We begin with a 67-residue minibinder set against a gamma-glutamylcyclotransferase family protein from a Syntrophobacteraceae bacterium. Every structure and every effect on binding here comes from computation, with no experimental measurement behind it.

Target sequence: MDPTVLRHNTPRKASEGCPDTLLFVYGTLRRGYANHEVYLADAVYLGKAITEERFALFVDDFPYLTKSAEISRVVGELYRIDDRTLDHIDCLEGHPDDYRREKIQVVTDLGARCSAWAYFYPKSRGRLLATGDYEDSETA

Starting binder: MSAKLREFLELQGLVLAKNFGRAGERYFERIYEAAKANPYDFKYIRRAFRRFMRREARKERRRRRER

Backbone model:
Amino acid sequence: MDPTVLRHNTPRKASEGCPDTLLFVYGTLRRGYANHEVYLADAVYLGKAITEERFALFVDDFPYLTKSAEISRVVGELYRIDDRTLDHIDCLEGHPDDYRREKIQVVTDLGARCSAWAYFYPKSRGRLLATGDYEDSETA
Amino acid sequence: MSAKLREFLELQGLVLAKNFGRAGERYFERIYEAAKANPYDFKYIRRAFRRFMRREARKERRRRRER
Repeated sequence: MDPTVLRHNTPRKASEGCPDTLLFVYGTLRRGYANHEVYLADAVYLGKAITEERFALFVDDFPYLTKSAEISRVVGELYRIDDRTLDHIDCLEGHPDDYRREKIQVVTDLGARCSAWAYFYPKSRGRLLATGDYEDSETA
Repeated sequence: MSAKLREFLELQGLVLAKNFGRAGERYFERIYEAAKANPYDFKYIRRAFRRFMRREARKERRRRRER
């Protein structure tokens, strides 16, 4: 007998293209930055993404994403990760005592709107990147 | 040393070696030996790695300006 799951327990259409554990990265975990290859080795890259909401991205050699002001959408990358990878990144970021991860909405290059973890810092540090793109810290 | 701290040290050791070569390897060895001799909480160890990476980033920016 085929299960009746497809009619009653089928995953919601809006979330079907997004794995259960999604991570939005905007700093040193992005492709080409120091932490990417080691921490995201087993992750599935889902493409470039931008936050739906506006936040404030600061930089002082490292990026600090804050909710202190609504300045810009934040540019980054979206990954599907497992629990082990999330635990490793929690240790890297010092969650919850240093950075604290929260679920946010992001939009991929293909237009998919996804709920993903992102690491926030409790207060500003360094200078504001008004463009919301950490890559611009290297050209300033 | 806990298994979780050991795993974190292993990952950060790889990051330092891949991005900073021998300088990264030497710094990692110092932190690893310190953690073995006098275990510290994650916060201290994490900040030590961040200090090194920050210092190396500043050195690279200075090199680029002098070219």

The binder rests on two of its helices. Helix 1 lays Phe8, Leu11, Leu14 and Val15 across a patch formed by the target's Val38, Tyr39, His88 and Cys91. Helix 3 presents a row of arginines to the target's loops, around Asp61 and Phe62 and from Leu92 to Asp98. Each round makes substitutions in the running best, which for now is this starting design.

## Round 1: Phe42 and Arg54

Basically, Phe42→Ile with Arg54→Tyr leaves predicted binding where it is. The smaller Ile42 only grazes target Cys91. Arg54 lies against target Asp61 and Phe62 and hydrogen-bonds to Tyr64, but it also sits near the target's positively charged Arg125. Tyrosine gives up the hydrogen bond, escapes the repulsion and settles against target Asp60 and Asp61, so losses and gains may cancel. We keep the starting design.

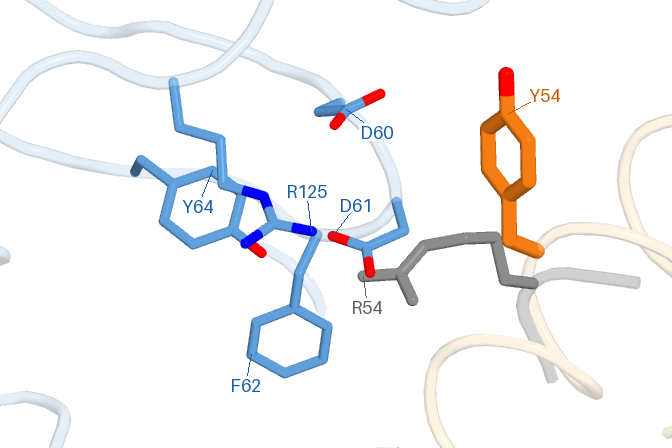
Arg54→Tyr beside target Asp60, Asp61, Phe62, Tyr64 and Arg125, with the old side chain gray, the new one orange and the target's residues blue. Each close-up shows one of several predicted models, with close polar atoms joined by dashes; the description keeps to bonds found in a majority of the models.

## Round 2: Arg50 and Arg61

Introduced into this binder, Arg50→Val and Arg61→Ile are a large setback for predicted binding. Arg50 does several jobs on the target: it leans on Phe62, hydrogen-bonds to the backbone of Leu92 and Glu93, and forms a salt bridge with Asp98. Valine, short and nonpolar, manages only a brush with Phe62. Ile61, meanwhile, cannot replace the salt bridge to target Asp61. Taking positive charge away from this acidic surface is a likely cause.

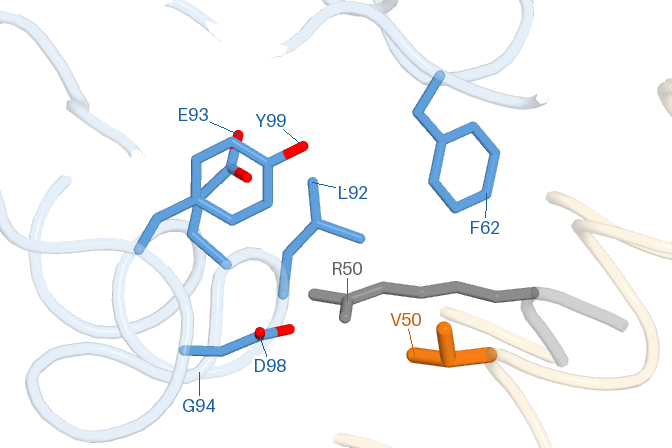
Arg50→Val, with target Phe62, Leu92, Glu93 and Asp98.

## Round 3: Phe8 and Arg46

With Phe8→Asn and Arg46→Glu in place, the binder is predicted to fall far short of the running best. Asn8 still meets target Cys91, though with a small polar group in place of a ring. Arg46 hydrogen-bonds to the backbone of that cysteine and rests on target Leu92 and Gly94; glutamate has only a backbone hydrogen bond to Gly94. It also brings negative charge toward an acidic loop. Either substitution could be responsible.

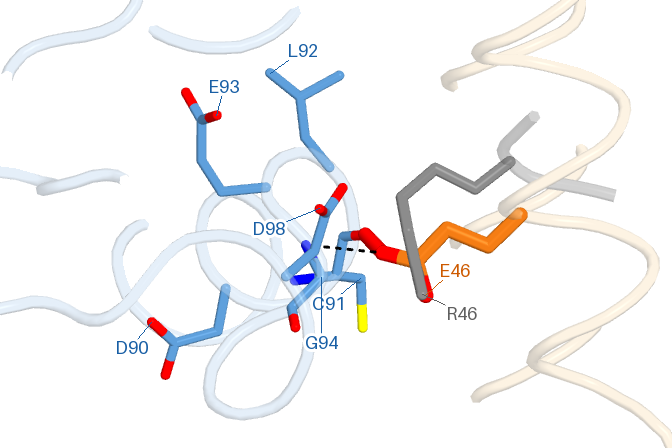
Arg46→Glu, with target Cys91, Leu92, Gly94 and Asp98.

## Round 4: Leu11 and Arg61

For Leu11→Phe with Arg61→Trp, the model reports badly impaired binding. Phe11 touches the same target residues as leucine, Val38, Tyr39 and His88, although the larger ring may fit among them less comfortably. Trp61 loses the salt bridge to target Asp61 and finds nothing lasting in its place. That is the visible loss, but we cannot separate it from the effect at position 11.

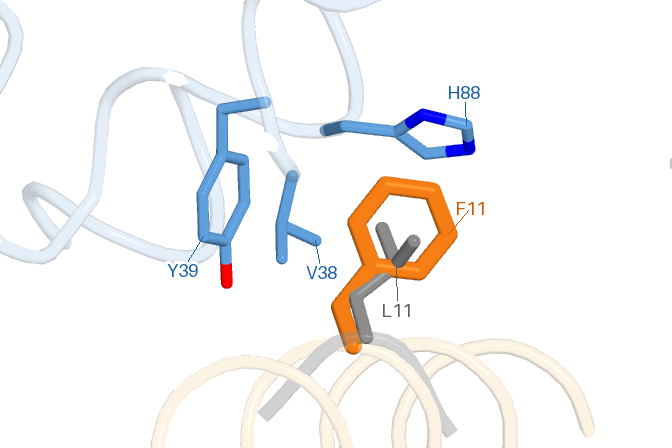
Leu11→Phe among target Val38, Tyr39 and His88.

## Round 5: Glu7 and Met53

The summary for Glu7→Thr and Met53→Arg is a major predicted setback. Threonine still touches target His88 but loses glutamate's hydrogen bond to it, perhaps for lack of reach. Arg53 lies on target Phe62 as methionine does, while adding a charge to a helix already crowded with arginines. The binder's Arg50 also loses its hydrogen bond to the backbone of target Leu92, so the damage may be spread out.

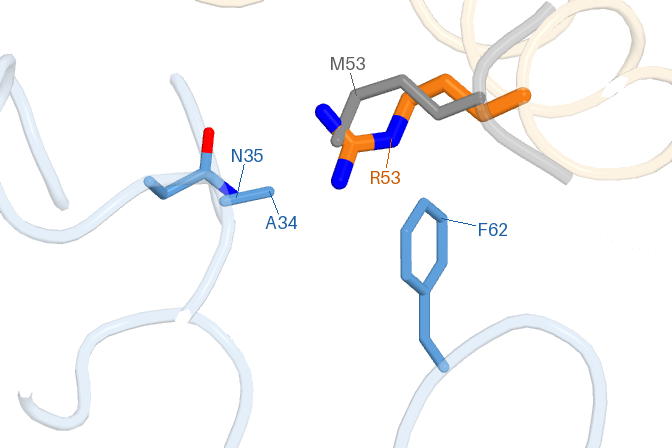
Met53→Arg, with target Ala34, Asn35 and Phe62.

## Round 6: Phe8 and Arg58

For the variant with Phe8→Leu and Arg58→Gly, predicted affinity falls steeply against the running best. Leucine maintains the contact with target Cys91, with less surface to offer. Glycine removes both the packing and the salt bridge that Arg58 makes with target Asp61, and glycine also tends to loosen a helix. The binder's Arg46 picks up backbone hydrogen bonds to target Leu92 and Glu93, evidently without making up the difference.

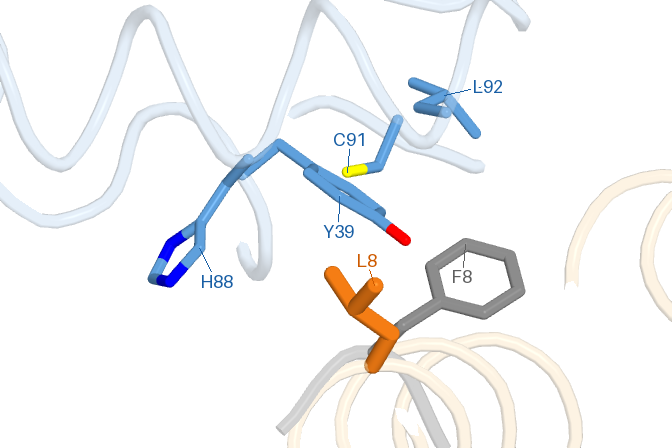
Phe8→Leu, with target Tyr39, His88, Cys91 and Leu92.

## Round 7: Asn19 and Phe42

Basically, Asn19→Gln with Phe42→Ile moves predicted binding neither way. Gln19 stays against target Ala34 but drops the hydrogen bond to its backbone, and Ile42 takes over the contact with target Cys91. Elsewhere, the binder's Lys43 gains a salt bridge to target Asp97 while its Glu7 lets go of target His88. Isoleucine has now appeared in two neutral pairs, suggesting that position 42 needs no ring. The starting design remains the running best.

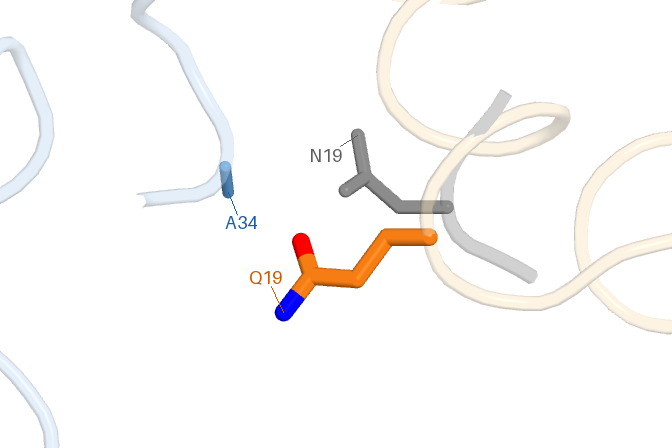
Asn19→Gln beside target Ala34.

## Round 8: Met53 and Ala57

Together, Met53→Asp and Ala57→Leu are expected to set binding back a long way. Leu57 actually adds a contact, reaching target Asp61 where alanine has none, but it offers a greasy side chain to a charged one. Asp53 still touches target Phe62, now placing a carboxylate against an aromatic ring in an acidic loop. Both pairings look chemically mismatched, and the binder's Phe42 also comes away from target Cys91.

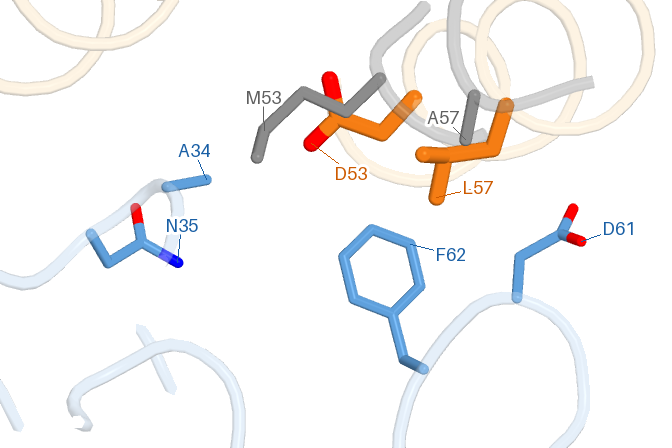
Met53→Asp and Ala57→Leu, with target Ala34, Asn35, Asp61 and Phe62.

## Round 9: Asp41 and Arg63

With Asp41→Ser and Arg63→Glu in place, the binder outperforms the running best in the prediction. Position 41 is in a binder loop and position 63 is near the end of helix 3, and neither holds a steady contact with the target, before or after. The contacts don't explain this gain. We carry both substitutions forward as the new running best.

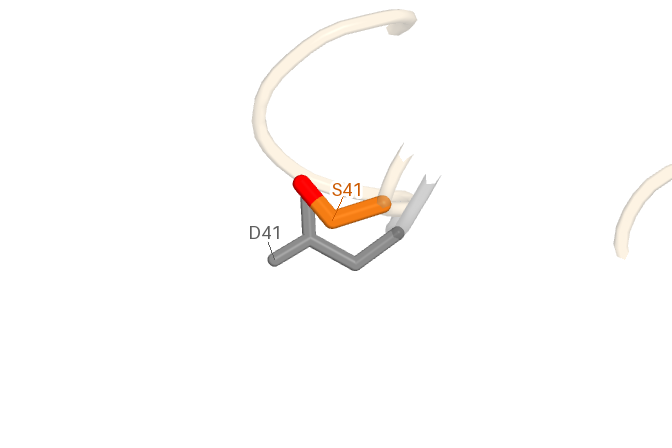
Asp41→Ser, with no target residue close enough to be drawn.

## Round 10: Glu7 and Met53

The model returns essentially unaltered binding for Glu7→Gln with Met53→Val. Glutamine is as long as glutamate and preserves both the packing and the hydrogen bond with target His88, so that contact seems not to require a charge. Val53 leaves target Phe62 and only skims Ala34. The binder shifts on the target, with its Arg47 gaining a salt bridge to target Asp61 as its Arg54 loses one. We keep the round 9 design.

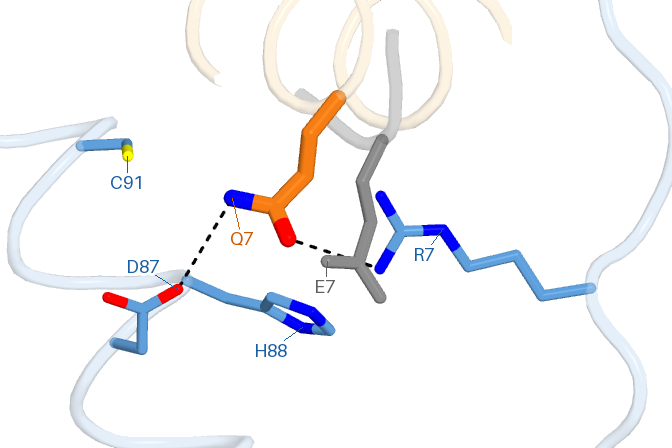
Glu7→Gln, with target Asp87, His88 and Cys91.

## Round 11: Phe8 and Val15

In sum, Phe8→Met with Val15→Thr is a severe predicted setback. Methionine retains the contact with target Cys91. Threonine has roughly valine's shape, but swaps a methyl for a hydroxyl, and firm packing on target Val38 and Tyr39 fades to a light touch. The binder's Gln12 loses its hydrogen bond to Tyr39 too. This patch probably prefers nonpolar partners, although the missing ring at position 8 may share the blame.

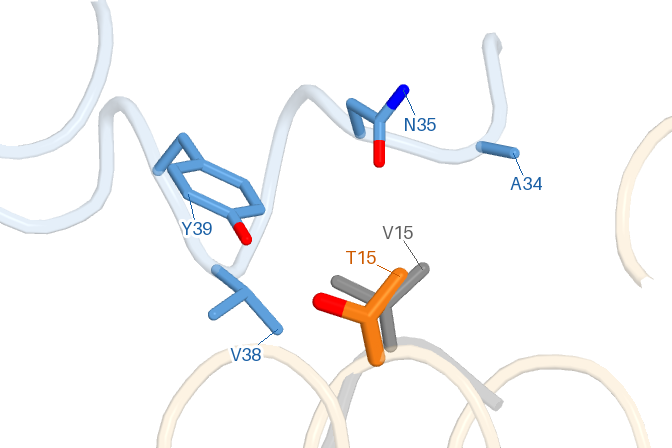
Val15→Thr, with target Ala34, Asn35, Val38 and Tyr39.

## Round 12: Arg50 and Arg58

For Arg50→Lys with Arg58→Leu, computed affinity falls. Lysine conserves the charge and still leans on target Phe62, yet it loses the salt bridge to Asp98 and the backbone hydrogen bonds to Leu92 and Glu93. Arginine's broad guanidinium group can engage several partners at once, which may be what this site needs. Leu58 also gives up the salt bridges that Arg58 makes in the running best with target Asp60 and Asp61.

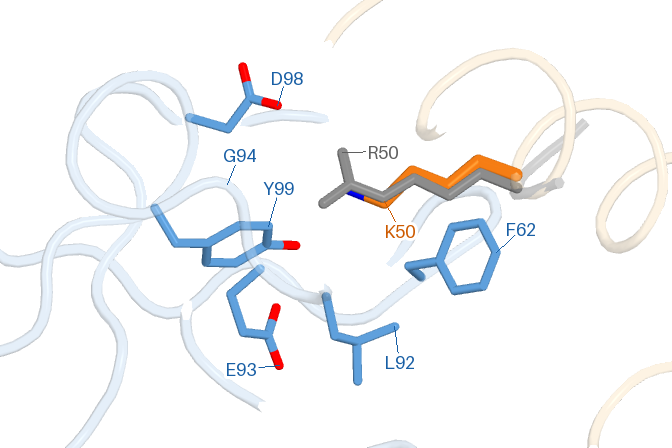
Arg50→Lys, with target Phe62, Leu92, Glu93 and Asp98.

## Round 13: Asn19 and Ala57

Basically, Asn19→Glu with Ala57→Arg pushes predicted binding upward. Glu19 loses the backbone hydrogen bond to target Ala34 and keeps only a faint contact there. Arg57 reaches across the gap that alanine leaves and hydrogen-bonds to the backbone of target Asp61. Elsewhere, the binder's Glu7 gains a salt bridge to target Arg84. Another arginine facing the acidic loop is a plausible source of the gain, though it is never tested alone. Both substitutions join the running best.

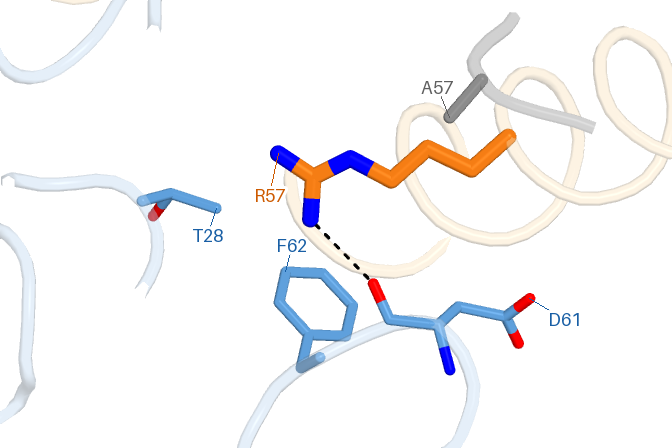
Ala57→Arg, with target Thr28, Asp61 and Phe62.

## Round 14: Arg46 and Arg54

Introduced together, Arg46→Asp and Arg54→Trp are a heavy blow to predicted binding. The model cannot place this variant with confidence, so we can only look at what is removed. In the running best, Arg46 hydrogen-bonds to the target backbone from Cys91 to Glu93 and pairs with Asp98, while Arg54 bridges target Asp60 and Asp61. A short acid at position 46 would probably be repelled by that loop, and tryptophan cannot form salt bridges.

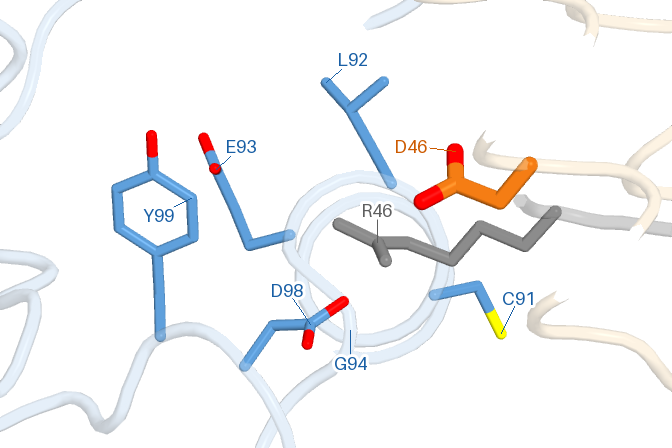
Arg46→Asp, with target Cys91, Leu92, Glu93 and Asp98.

## Round 15: Lys18 and Tyr27

Carrying Lys18→Leu and Tyr27→Phe, the binder is expected to underperform the running best by a wide margin. Lys18 lies along target Glu37 and Val38 and forms a salt bridge with the glutamate; leucine only brushes them. Position 27, in helix 2, has no stable target contact with either ring, so any effect there is presumably indirect. The binder's Lys43 and Arg50 also lose their salt bridges to target Asp97 and Asp98, respectively.

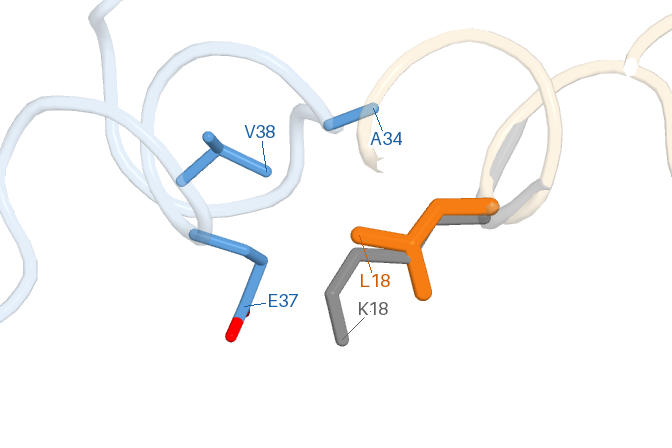
Lys18→Leu, with target Ala34, Glu37 and Val38.

## Round 16: Ala3 and Met53

Modelled binding is about the same with Ala3→Glu and Met53→Gln. Position 3 stays clear of the target either way, and Gln53 makes only glancing contact with target Phe62, where methionine sits firmly. As in round 10, weakening that contact seems to cost little. Uncharged replacements at position 53 appear in neutral pairs and charged ones in losing pairs, though their partners complicate the comparison. The round 13 design stays.

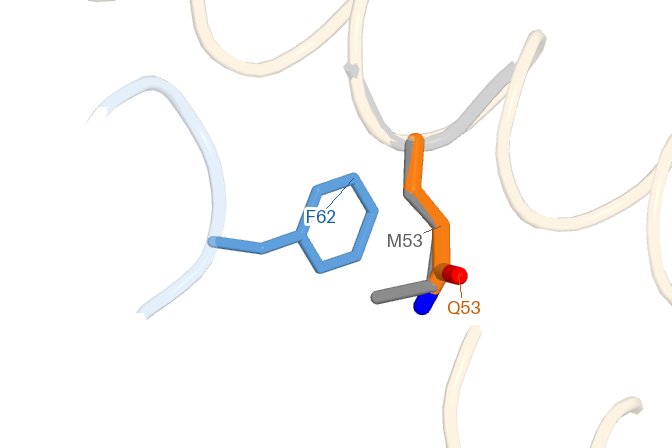
Met53→Gln beside target Phe62.

## Round 17: Glu7 and Arg54

The verdict on Glu7→Asp with Arg54→Lys is a large predicted setback. Both substitutions conserve charge and both shorten the reach. Asp7 loses the salt bridge to target Arg84 and the hydrogen bond to His88. Lys54 merely rests on target Asp61, without arginine's salt bridges or its hydrogen bond to Tyr64. Since tyrosine at position 54 is tolerated in round 1, we should be wary of blaming the lysine alone.

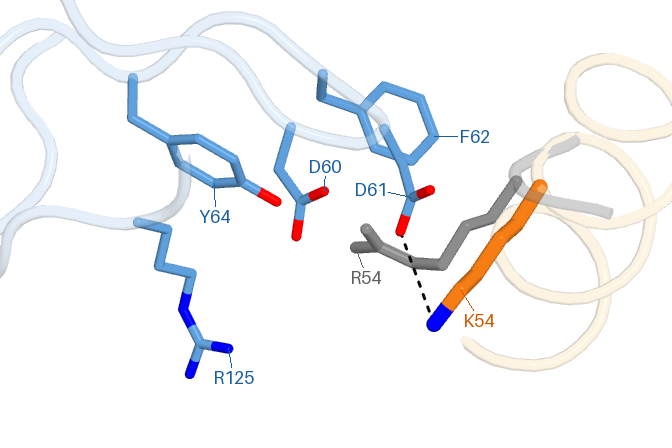
Arg54→Lys, with target Asp60, Asp61, Phe62, Tyr64 and Arg125.

## Round 18: Lys18 and Phe42

With Lys18→Glu and Phe42→Arg, expected affinity drops below that of the running best. Glu18 disengages from the target, as we might expect when a salt bridge to target Glu37 is exchanged for like charges. Arg42 still lies on target Cys91, but the neighboring Lys43 of the binder loses its hold on target Asp97. Either substitution may contribute.

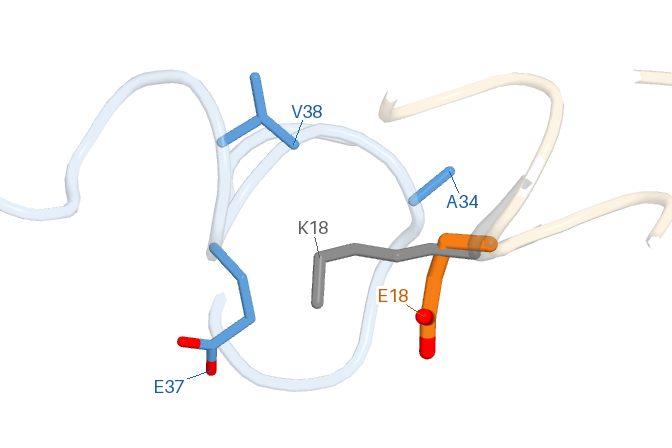
Lys18→Glu, with target Ala34, Glu37 and Val38.

## Round 19: Lys4 and Leu11

Basically, Lys4→Val with Leu11→Thr sends predicted binding sharply downward. No reliable placement on the target emerges, so the new contacts are unknown. In the running best, Lys4 rests on target Cys91 and Leu11 nestles among target Val38, Tyr39 and His88. Threonine is smaller and more polar than leucine and may leave that patch unfilled. Both new residues also branch close to the backbone, which could weaken helix 1.

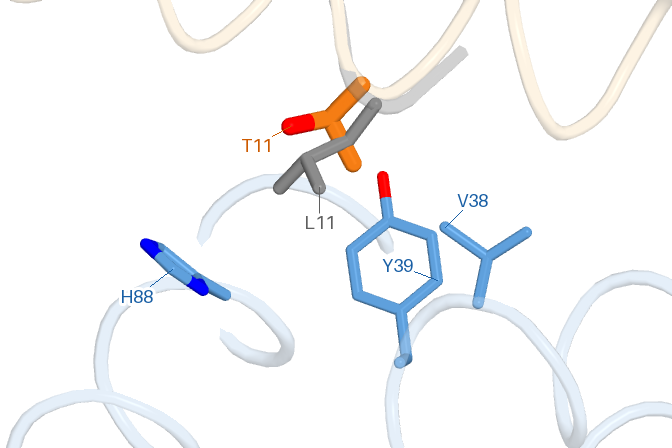
Leu11→Thr, with the variant laid onto the earlier design's pose beside target Val38, Tyr39 and His88.

## What the target asks of a binder

The best design overall comes from round 13 and carries Asn19→Glu, Asp41→Ser, Ala57→Arg and Arg63→Glu. It is predicted to bind better than the starting design, and its modelled interface is a confident one.

Final binder: MSAKLREFLELQGLVLAKEFGRAGERYFERIYEAAKANPYSFKYIRRAFRRFMRRERRKERRERRER

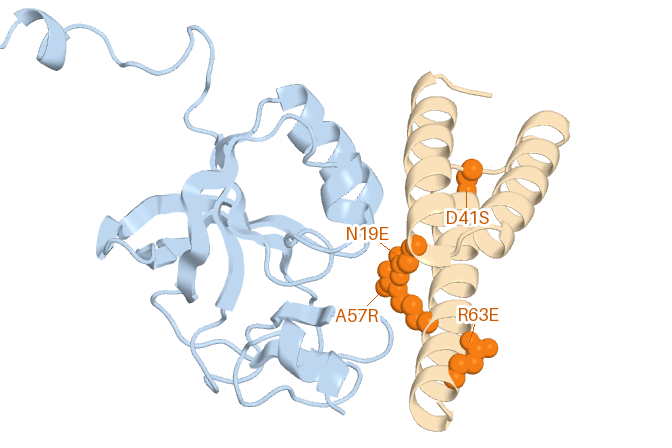
The whole final complex, with the target pale blue, the binder pale orange and the side chains that differ from the start shown as orange spheres.

Because substitutions come in pairs, our conclusions about single positions are inferences. On helix 1, the predictions favor a nonpolar core of Phe8, Leu11 and Val15 against the target's Val38, Tyr39, His88 and Cys91. Long polar side chains flank it: glutamate or glutamine at position 7 for target His88, and lysine at position 18 for target Glu37.

On helix 3, they favor arginines. The binder's Arg46 and Arg50 engage the target backbone around Leu92 and the side chain of Asp98, while Arg54, Arg57, Arg58 and Arg61 line the target loop at Asp60 and Asp61. There is some freedom here, with isoleucine tolerated at position 42, valine or glutamine at 53, and tyrosine at 54.

The predictions argue against acids at binder positions 18, 46 and 53, against resizing the core residues of helix 1 or making them polar, and against stripping the charge from positions 50, 58 and 61. Even swaps that conserve charge call for caution, since this target appears to reward side chains with the length and shape to reach their partners.